# Editing a minibinder against a RimM PRC barrel protein

A tyrosine on one of the target's strands offers a binder two things at once: a backbone to pair with and an aromatic ring to lean on. The target is the ribosome maturation factor RimM PRC barrel domain-containing protein from Candidatus Cloacimonadota, RimM for short.

Target sequence, possibly a single domain: MKHPPLIGIGKLGRQNADGFHPVMIKPEYRSVFSELEDLYLIFNSDRVFYVTISERMRKDNKTWIKLKEDGVSEEQFLHKDVVIAIDETAIETEETSLNYLIGYQVIFAGEELGIVEDFFFNGAQDVLQIVDSKGTEYLVPFVDYYIDTVIDNLRCVILQNALDLVALYKVEAKKK

Starting minibinder, 76 residues: MSDISIRLVRENGRLRLALRIEDFPPIFYFNPAPGSNSDDASPDELLDYFEKSLRRFFADSEEQFREAMRQVRRLL

This is the structural model for those sequences.
């Protein structure tokens, strides 16, 4: 392929009165997105705009961007969805950052287990450090076996298959 | 070297640079900043904007960048 191989990283919302668009960025691309200066807007298979971010802000738990170029909102009105994309070859091959999960509520078996405090790589996989209101620490590998769903709108992580893991850490906490 | 085809188009009163590579979809559009409308902008202002954008777009190929700029200069 002789042009940039594009990968969709999110969607562009409708422009507000101040010229800002809310963005919905896939969790694995949030770190990359935070450093972007330019991006692609895909309106359909034949029509892509190359645009520049002029301003960024966080408001109402959303990320908003203002674009340097005119005419984006007019074009957006003509299309159902606008995909935000980047050049796939510009993505480093480093591991996905889980920094965006810090502060998320963790739910297991229908109840709040705690809050994501941090994460780390243990040599084989990423691990979430979860802390409850009593200070009990739960270390849960960030893999499909233990992670049922990540719900960004609710800022929560739903665990699965973690009964023995949670019980282990509760026993360890009582011994202290 | 990939064949680059660049045209200037006016859509809804806005000047856009339309770029296609080897007749494959998609068409990439470059939109000058506000106040750089072709009616009010000098050729030098438009060239400066397109050069900056095309240099980033063709960051991996100086040859493609130079060909793109050659075509843009002919159109302006």
């Amino acid at each position: 392929m002789k042009h940039p191989p594009l990968i969709g990283i999110g969607k562009l919302g409708r422009q507000n009165a101040d010229g800002f668009h809310p963005v919905m960025i896939k969790p694995e691309y949030r770190s990359v997105f935070s450093e972007l200066e330019d991006l692609y807007l895909i309106f359909n298979s034949d029509r892509v705009f190359y645009v520049t971010i002029s301003e960024r802000m966080r408001k109402d738990n959303k990320t908003w961007i203002k674009l340097k170029e005119d005419g984006v909102s007019e074009e957006q009105f003509l299309h159902k969805d606008v995909v935000i994309a980047i050049d796939e070859t510009a993505i480093e091959t480093e591991e996905t950052s889980l920094n965006y999960l810090i502060g998320y509520q963790v739910i297991f078996a229908g109840e709040e287990l705690g809050i994501v405090e941090d994460f780390f790589f243990n040599g084989a996989q990423d691990v979430l450090q979860i802390v409850d209101s009593k200070g009990t620490e739960y270390l849960v590998p960030f893999v499909d076996y233990y992670i049922d769903t990540v719900i960004d709108n609710l800022r929560c992580v739903i665990l699965q298959n973690a009964l023995d893991l949670v019980a282990l850490y509760k026993v360890e906490a009582k011994k202290k | 070297m990939s064949d680059i085809s660049i045209r200037l188009v006016r859509e809804n009163g806005r000047l856009r640079l339309a770029l296609r590579i080897e007749d494959f979809p998609p068409i990439f559009y470059f939109n000058p900043a506000p106040g750089s409308n072709s009616d009010d902008a000098s050729p030098d202002e438009l060239l400066d904007y397109f050069e900056k954008s095309l240099r980033r777009f063709f960051a991996d190929s100086e040859e493609q960048f130079r060909e793109a700029m050659r075509q843009v200069r002919r159109l302006l």

That tyrosine is RimM Y50. The binder's third strand pairs with the backbone of RimM D46, V48 and Y50, while its first helix lies against the ring. Target residues always follow the label RimM; all others belong to the binder.

Every structure and binding effect here is computed, not measured. Each design is compared with the parent, the best design so far.

## Design 1: R16→E + P25→R + F57→I

Problem: Does R16→E + P25→R + F57→I make the binder less sticky?

Solution: Yes, far less sticky, by prediction. In the parent, strand residue R16 rests on RimM F49, loop residue P25 grazes the surface, and helix residue F57 nestles against RimM P4, Y40 and Y50. The variant cannot be placed reliably, so its contacts cannot single out a culprit.

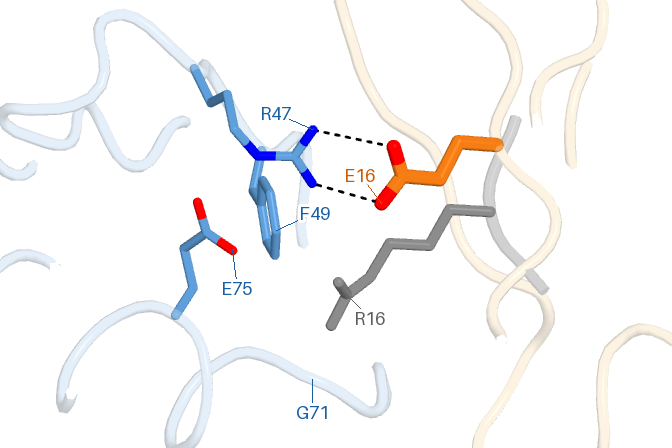
R16→E near RimM R47, F49, G71 and E75, with the old side chain gray, the new one orange and target residues blue. Each close-up shows one of several predicted models, with close polar atoms joined by dashes; the text counts only contacts that most of the models share.

## Design 2: I27→T

Problem: What is the call on I27→T: keep, cut or indifferent?

Solution: Keep; predicted binding improves, and this becomes the parent. Both residues pair the third strand with the backbone of RimM D46 and V48. Elsewhere, R20 gains a salt bridge to RimM D46, while R14 and P34 lose some contacts. Threonine may suit this polar spot while retaining the branched shape that strands favor.

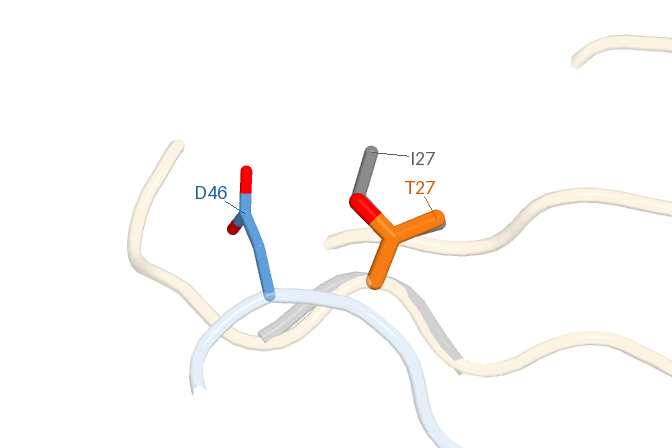
I27→T beside RimM D46.

## Design 3: R14→Q + P25→R + T27→R

Problem: Is the binder improved by R14→Q + P25→R + T27→R?

Solution: It appears not; modelled binding worsens sharply. On the second strand, neutral Q14 gives up a salt bridge to RimM E74. Position 25 loses a backbone hydrogen bond to RimM H3. R27 preserves strand pairing, but R20's bridge disappears. Any of these losses could contribute.

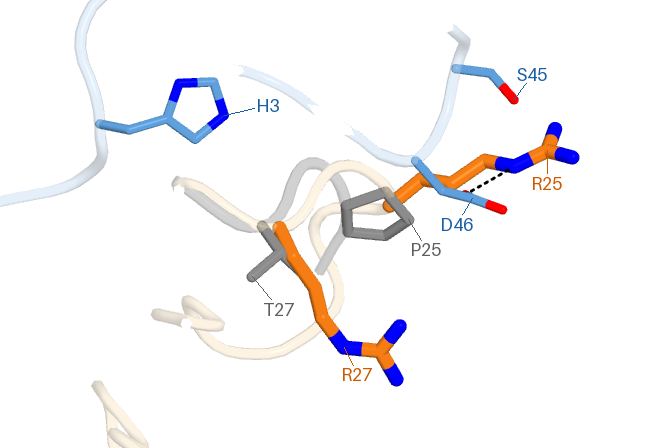
T27→R and P25→R with RimM H3, S45 and D46.

## Design 4: R14→H

Problem: Could R14→H weaken the interaction?

Solution: Unlikely; it is predicted to stay similar, and the parent stands. Histidine replaces the salt bridge to RimM E74 with a hydrogen bond and packing, apparently a fair exchange.

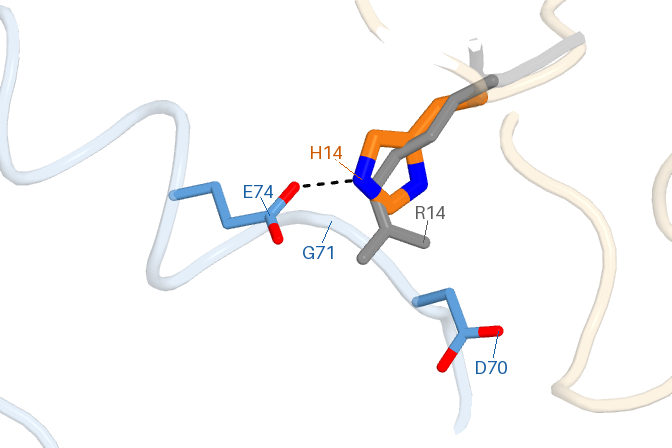
R14→H with RimM D70, G71 and E74.

## Design 5: A33→P

Problem: A33→P: keep or toss, binding-wise?

Solution: Keep; computed binding improves, giving a new parent. This loop position touches RimM K68 either way. Its neighbor P32 now hydrogen-bonds backbone to backbone with RimM D70, and R14 and R16 gain salt bridges to RimM D70 and E75 respectively, although R20's is lost. Proline restricts backbone motion and may hold the loop in a useful shape.

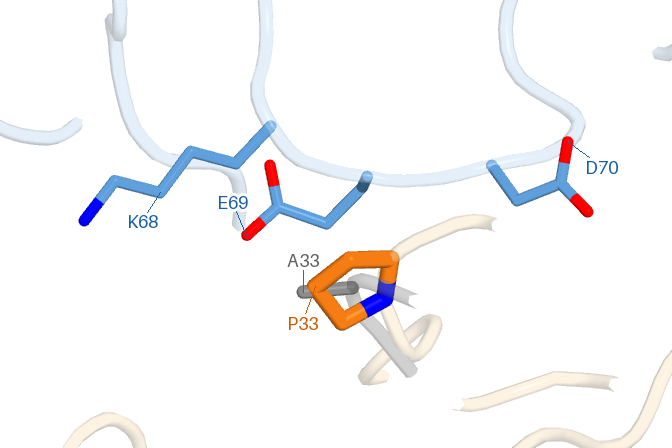
A33→P with RimM K68, E69 and D70.

## Design 6: R56→T

Problem: Does the R56→T variant bind more tightly than the parent?

Solution: No; predicted binding is weaker. From the first helix, arginine forms a salt bridge with RimM D38 and lies against RimM Y50. Threonine hydrogen-bonds to that tyrosine, but probably cannot make up for the missing reach and charge.

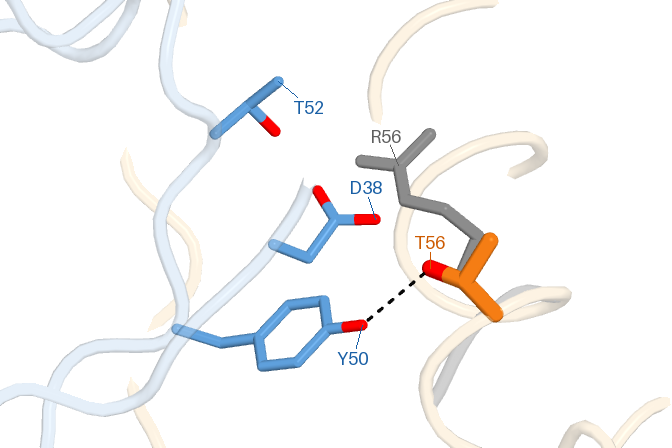
R56→T with RimM D38, Y50 and T52.

## Design 7: R14→H

Problem: Does R14→H make the current parent less sticky?

Solution: No, it is modelled as about equally sticky, so the edit is set aside. Salt bridges to RimM D70 and E74 give way to a hydrogen bond with RimM D70. R20 regains its bridge, which may help offset the loss.

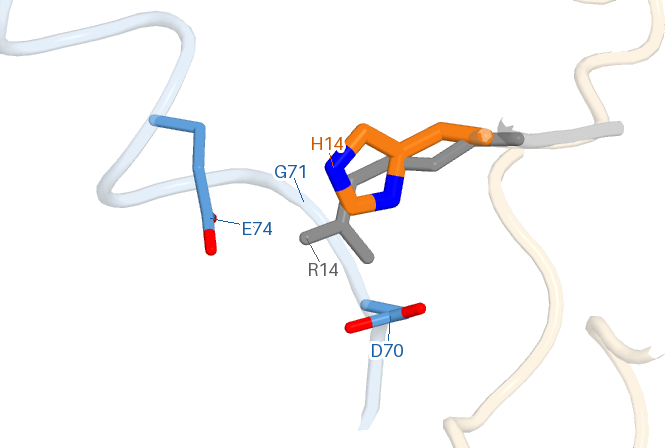
R14→H beside RimM D70, G71 and E74.

## Design 8: D60→R

Problem: Keep, cut or indifferent on D60→R?

Solution: Indifferent; predicted binding is flat, and D60 stays. The loop aspartate only brushes RimM T89, whereas arginine reaches RimM P4 and forms a salt bridge with RimM D87. Meanwhile R56 slips off RimM Y50, perhaps cancelling the gain.

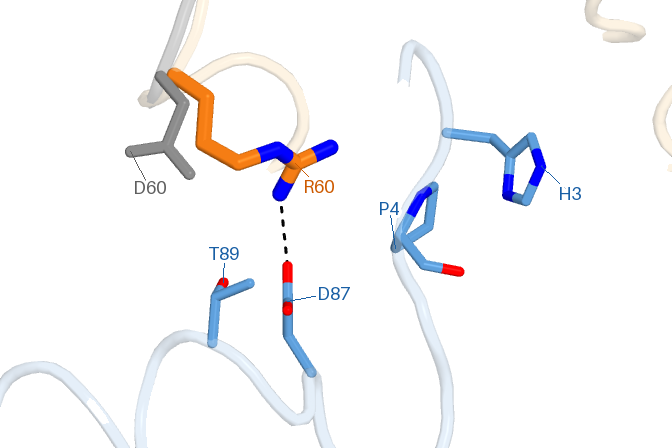
D60→R with RimM H3, P4, D87 and T89.

## Design 9: P32→L

Problem: Does P32→L improve the binder?

Solution: It appears not; computed binding holds level, and proline stays. Leucine makes the same backbone hydrogen bond to RimM D70, a contact that needs no side-chain atoms. R16 loses its bridge to RimM E75 without evident cost.

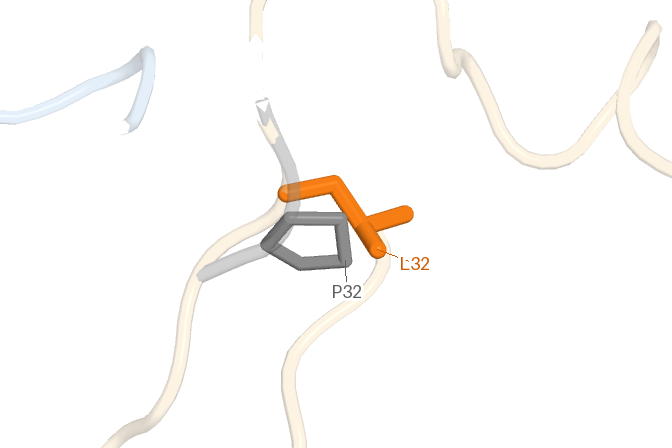
P32→L, with no target residue close enough to draw.

## Design 10: S2→A + N12→R + R14→H

Problem: Could S2→A + N12→R + R14→H weaken the interaction?

Solution: Unlikely; it is expected to strengthen it, and all three edits enter the parent. A2 settles against RimM K2. Loop position 12, previously without a steady partner, now lies along RimM E74 and L78 and forms a salt bridge with RimM E75, despite the positive RimM R47 nearby. H14 hydrogen-bonds to RimM D70 and E74.

Since R14→H alone is neutral, the gain seems to need at least one companion edit. Arginine reaching an acidic helix is a plausible reason, but no design isolates it.

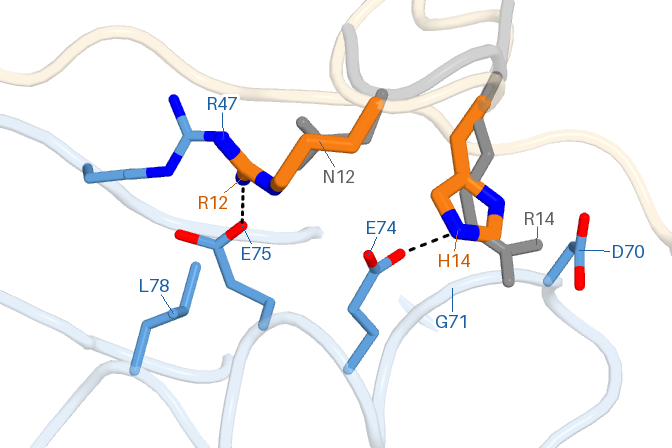
R14→H and N12→R with RimM R47, D70, E74, E75 and L78.

## Design 11: P32→L + P34→V + Y49→H

Problem: Keep or toss P32→L + P34→V + Y49→H?

Solution: Toss; modelled binding worsens. In the loop, L32 retains its backbone bond and V34 adds one to RimM K68. On the first helix, however, H49 loses tyrosine's packing against RimM K68 and E69 and its hydrogen bond to the latter. Histidine may be too short, though the blame could be shared.

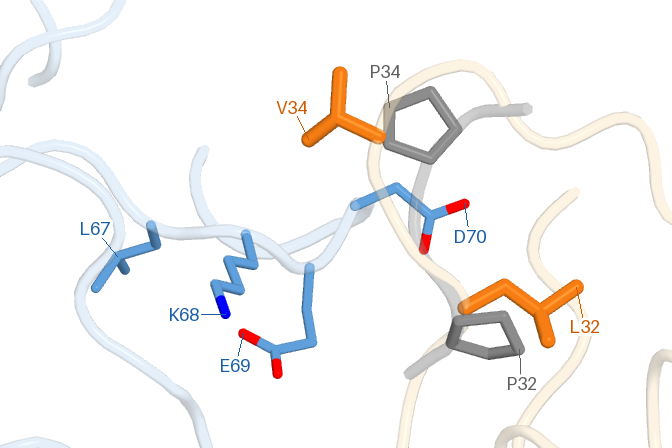
P34→V and P32→L with RimM L67, K68, E69 and D70.

## Design 12: N31→G

Problem: Does N31→G give tighter binding than the parent?

Solution: No, predicted binding is essentially unchanged, and N31 remains. This loop asparagine sits against RimM F49 and E69, while glycine hardly meets the target. New packing by P32 and P34 may compensate.

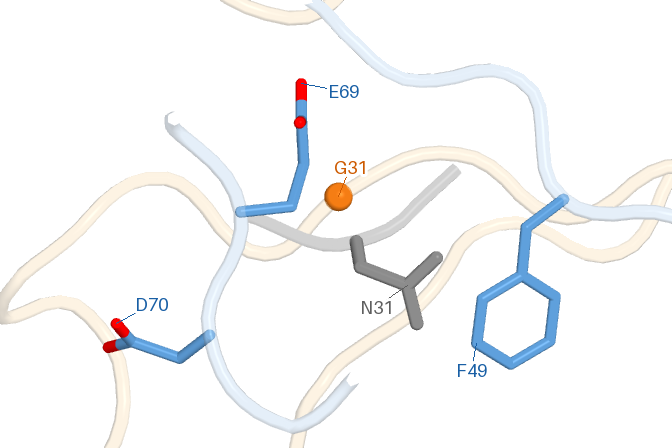
N31→G with RimM F49, E69 and D70.

## Design 13: A59→R

Problem: With A59→R, does the binder become less sticky?

Solution: No, it is computed to be about as sticky, so the parent stands. Arginine gives an unengaged loop position a salt bridge to RimM D38. Surface bridges often add little because water competes for both charges, which may apply here.

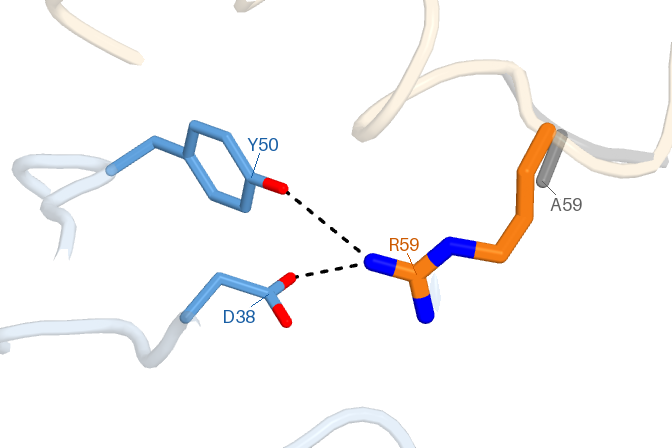
A59→R with RimM D38 and Y50.

## Design 14: R12→Q + R20→P + F58→R

Problem: What is the call on R12→Q + R20→P + F58→R?

Solution: Cut; predicted binding falls steeply, and no dependable bound arrangement emerges. The edits remove the charges that pair with RimM E75 and D46, along with a helix phenylalanine touching RimM M1. Proline could also disrupt the second strand, since it lacks a backbone hydrogen-bond donor. These effects cannot be separated.

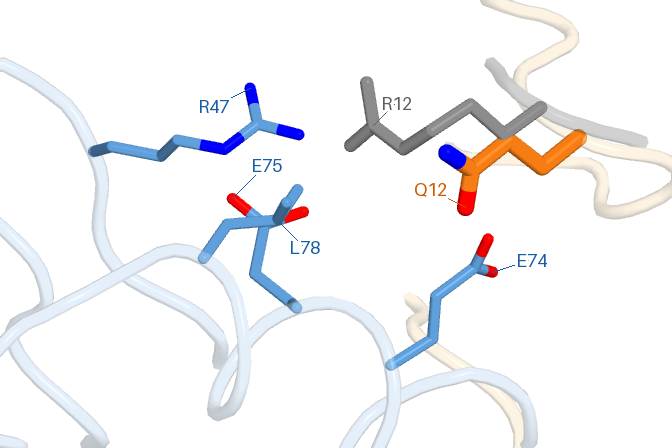
R12→Q overlaid on the parent's pose, with RimM R47, E74, E75 and L78.

## Design 15: F57→L

Problem: Is the binder improved by F57→L?

Solution: It appears not; computed binding is far worse. Phenylalanine contacts RimM M1, Y40 and Y50, whereas leucine touches RimM P4 and Y40. R12 and R16 also lose contacts with the target's helix. Leucine is still hydrophobic, so this single edit suggests that the ring's size and flat shape matter.

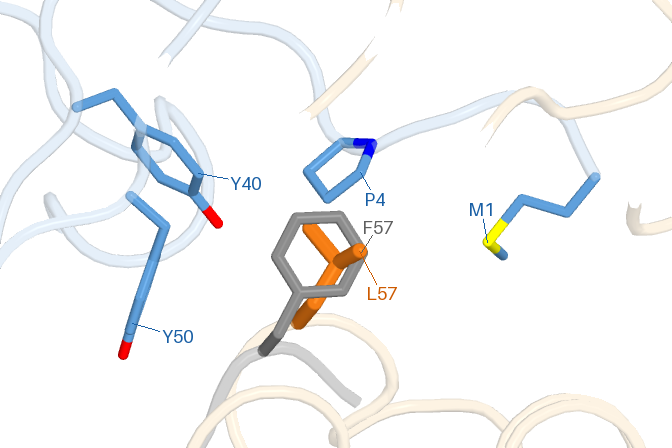
F57→L with RimM M1, P4, Y40 and Y50.

## Design 16: T27→N

Problem: Could T27→N weaken the interaction?

Solution: Unlikely; predicted binding stays similar, and threonine is retained. Asparagine preserves the strand pairing and hydrogen-bonds to RimM D46, suggesting that either small polar residue fits.

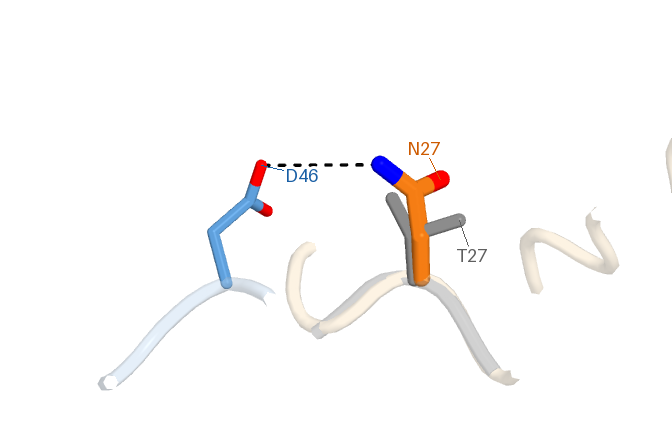
T27→N beside RimM D46.

## The resulting binder

The best overall is design 10, carrying S2→A + N12→R + R14→H + I27→T + A33→P. It is predicted to bind far better than the start, with a confidently modelled interface.

Final sequence: MADISIRLVRERGHLRLALRIEDFPPTFYFNPPPGSNSDDASPDELLDYFEKSLRRFFADSEEQFREAMRQVRRLL

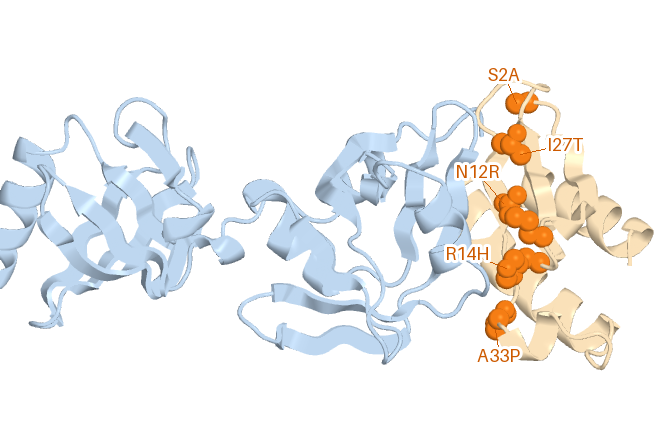
The final complex, with the target pale blue, the binder pale orange and side chains that differ from the start as orange spheres.

## What this target wants

The predictions favor a strand that pairs with RimM D46, V48 and Y50 through binder positions 27 and 29, with a small polar side chain at 27. Beside it, they favor an aromatic F57 against RimM Y40 and Y50, and a long, positive R56 reaching RimM E37 or D38. Proline suits loop position 33. With less certainty, tyrosine suits 49 and arginine suits 12, while 14 accepts arginine or histidine facing RimM D70 and E74.

They argue against an aliphatic replacement for F57 or a short, neutral one for R56. Arginine at 25 and proline at 20 also deserve caution, though both appear only alongside other edits. Extra salt bridges from 59 or 60 bring no predicted gain.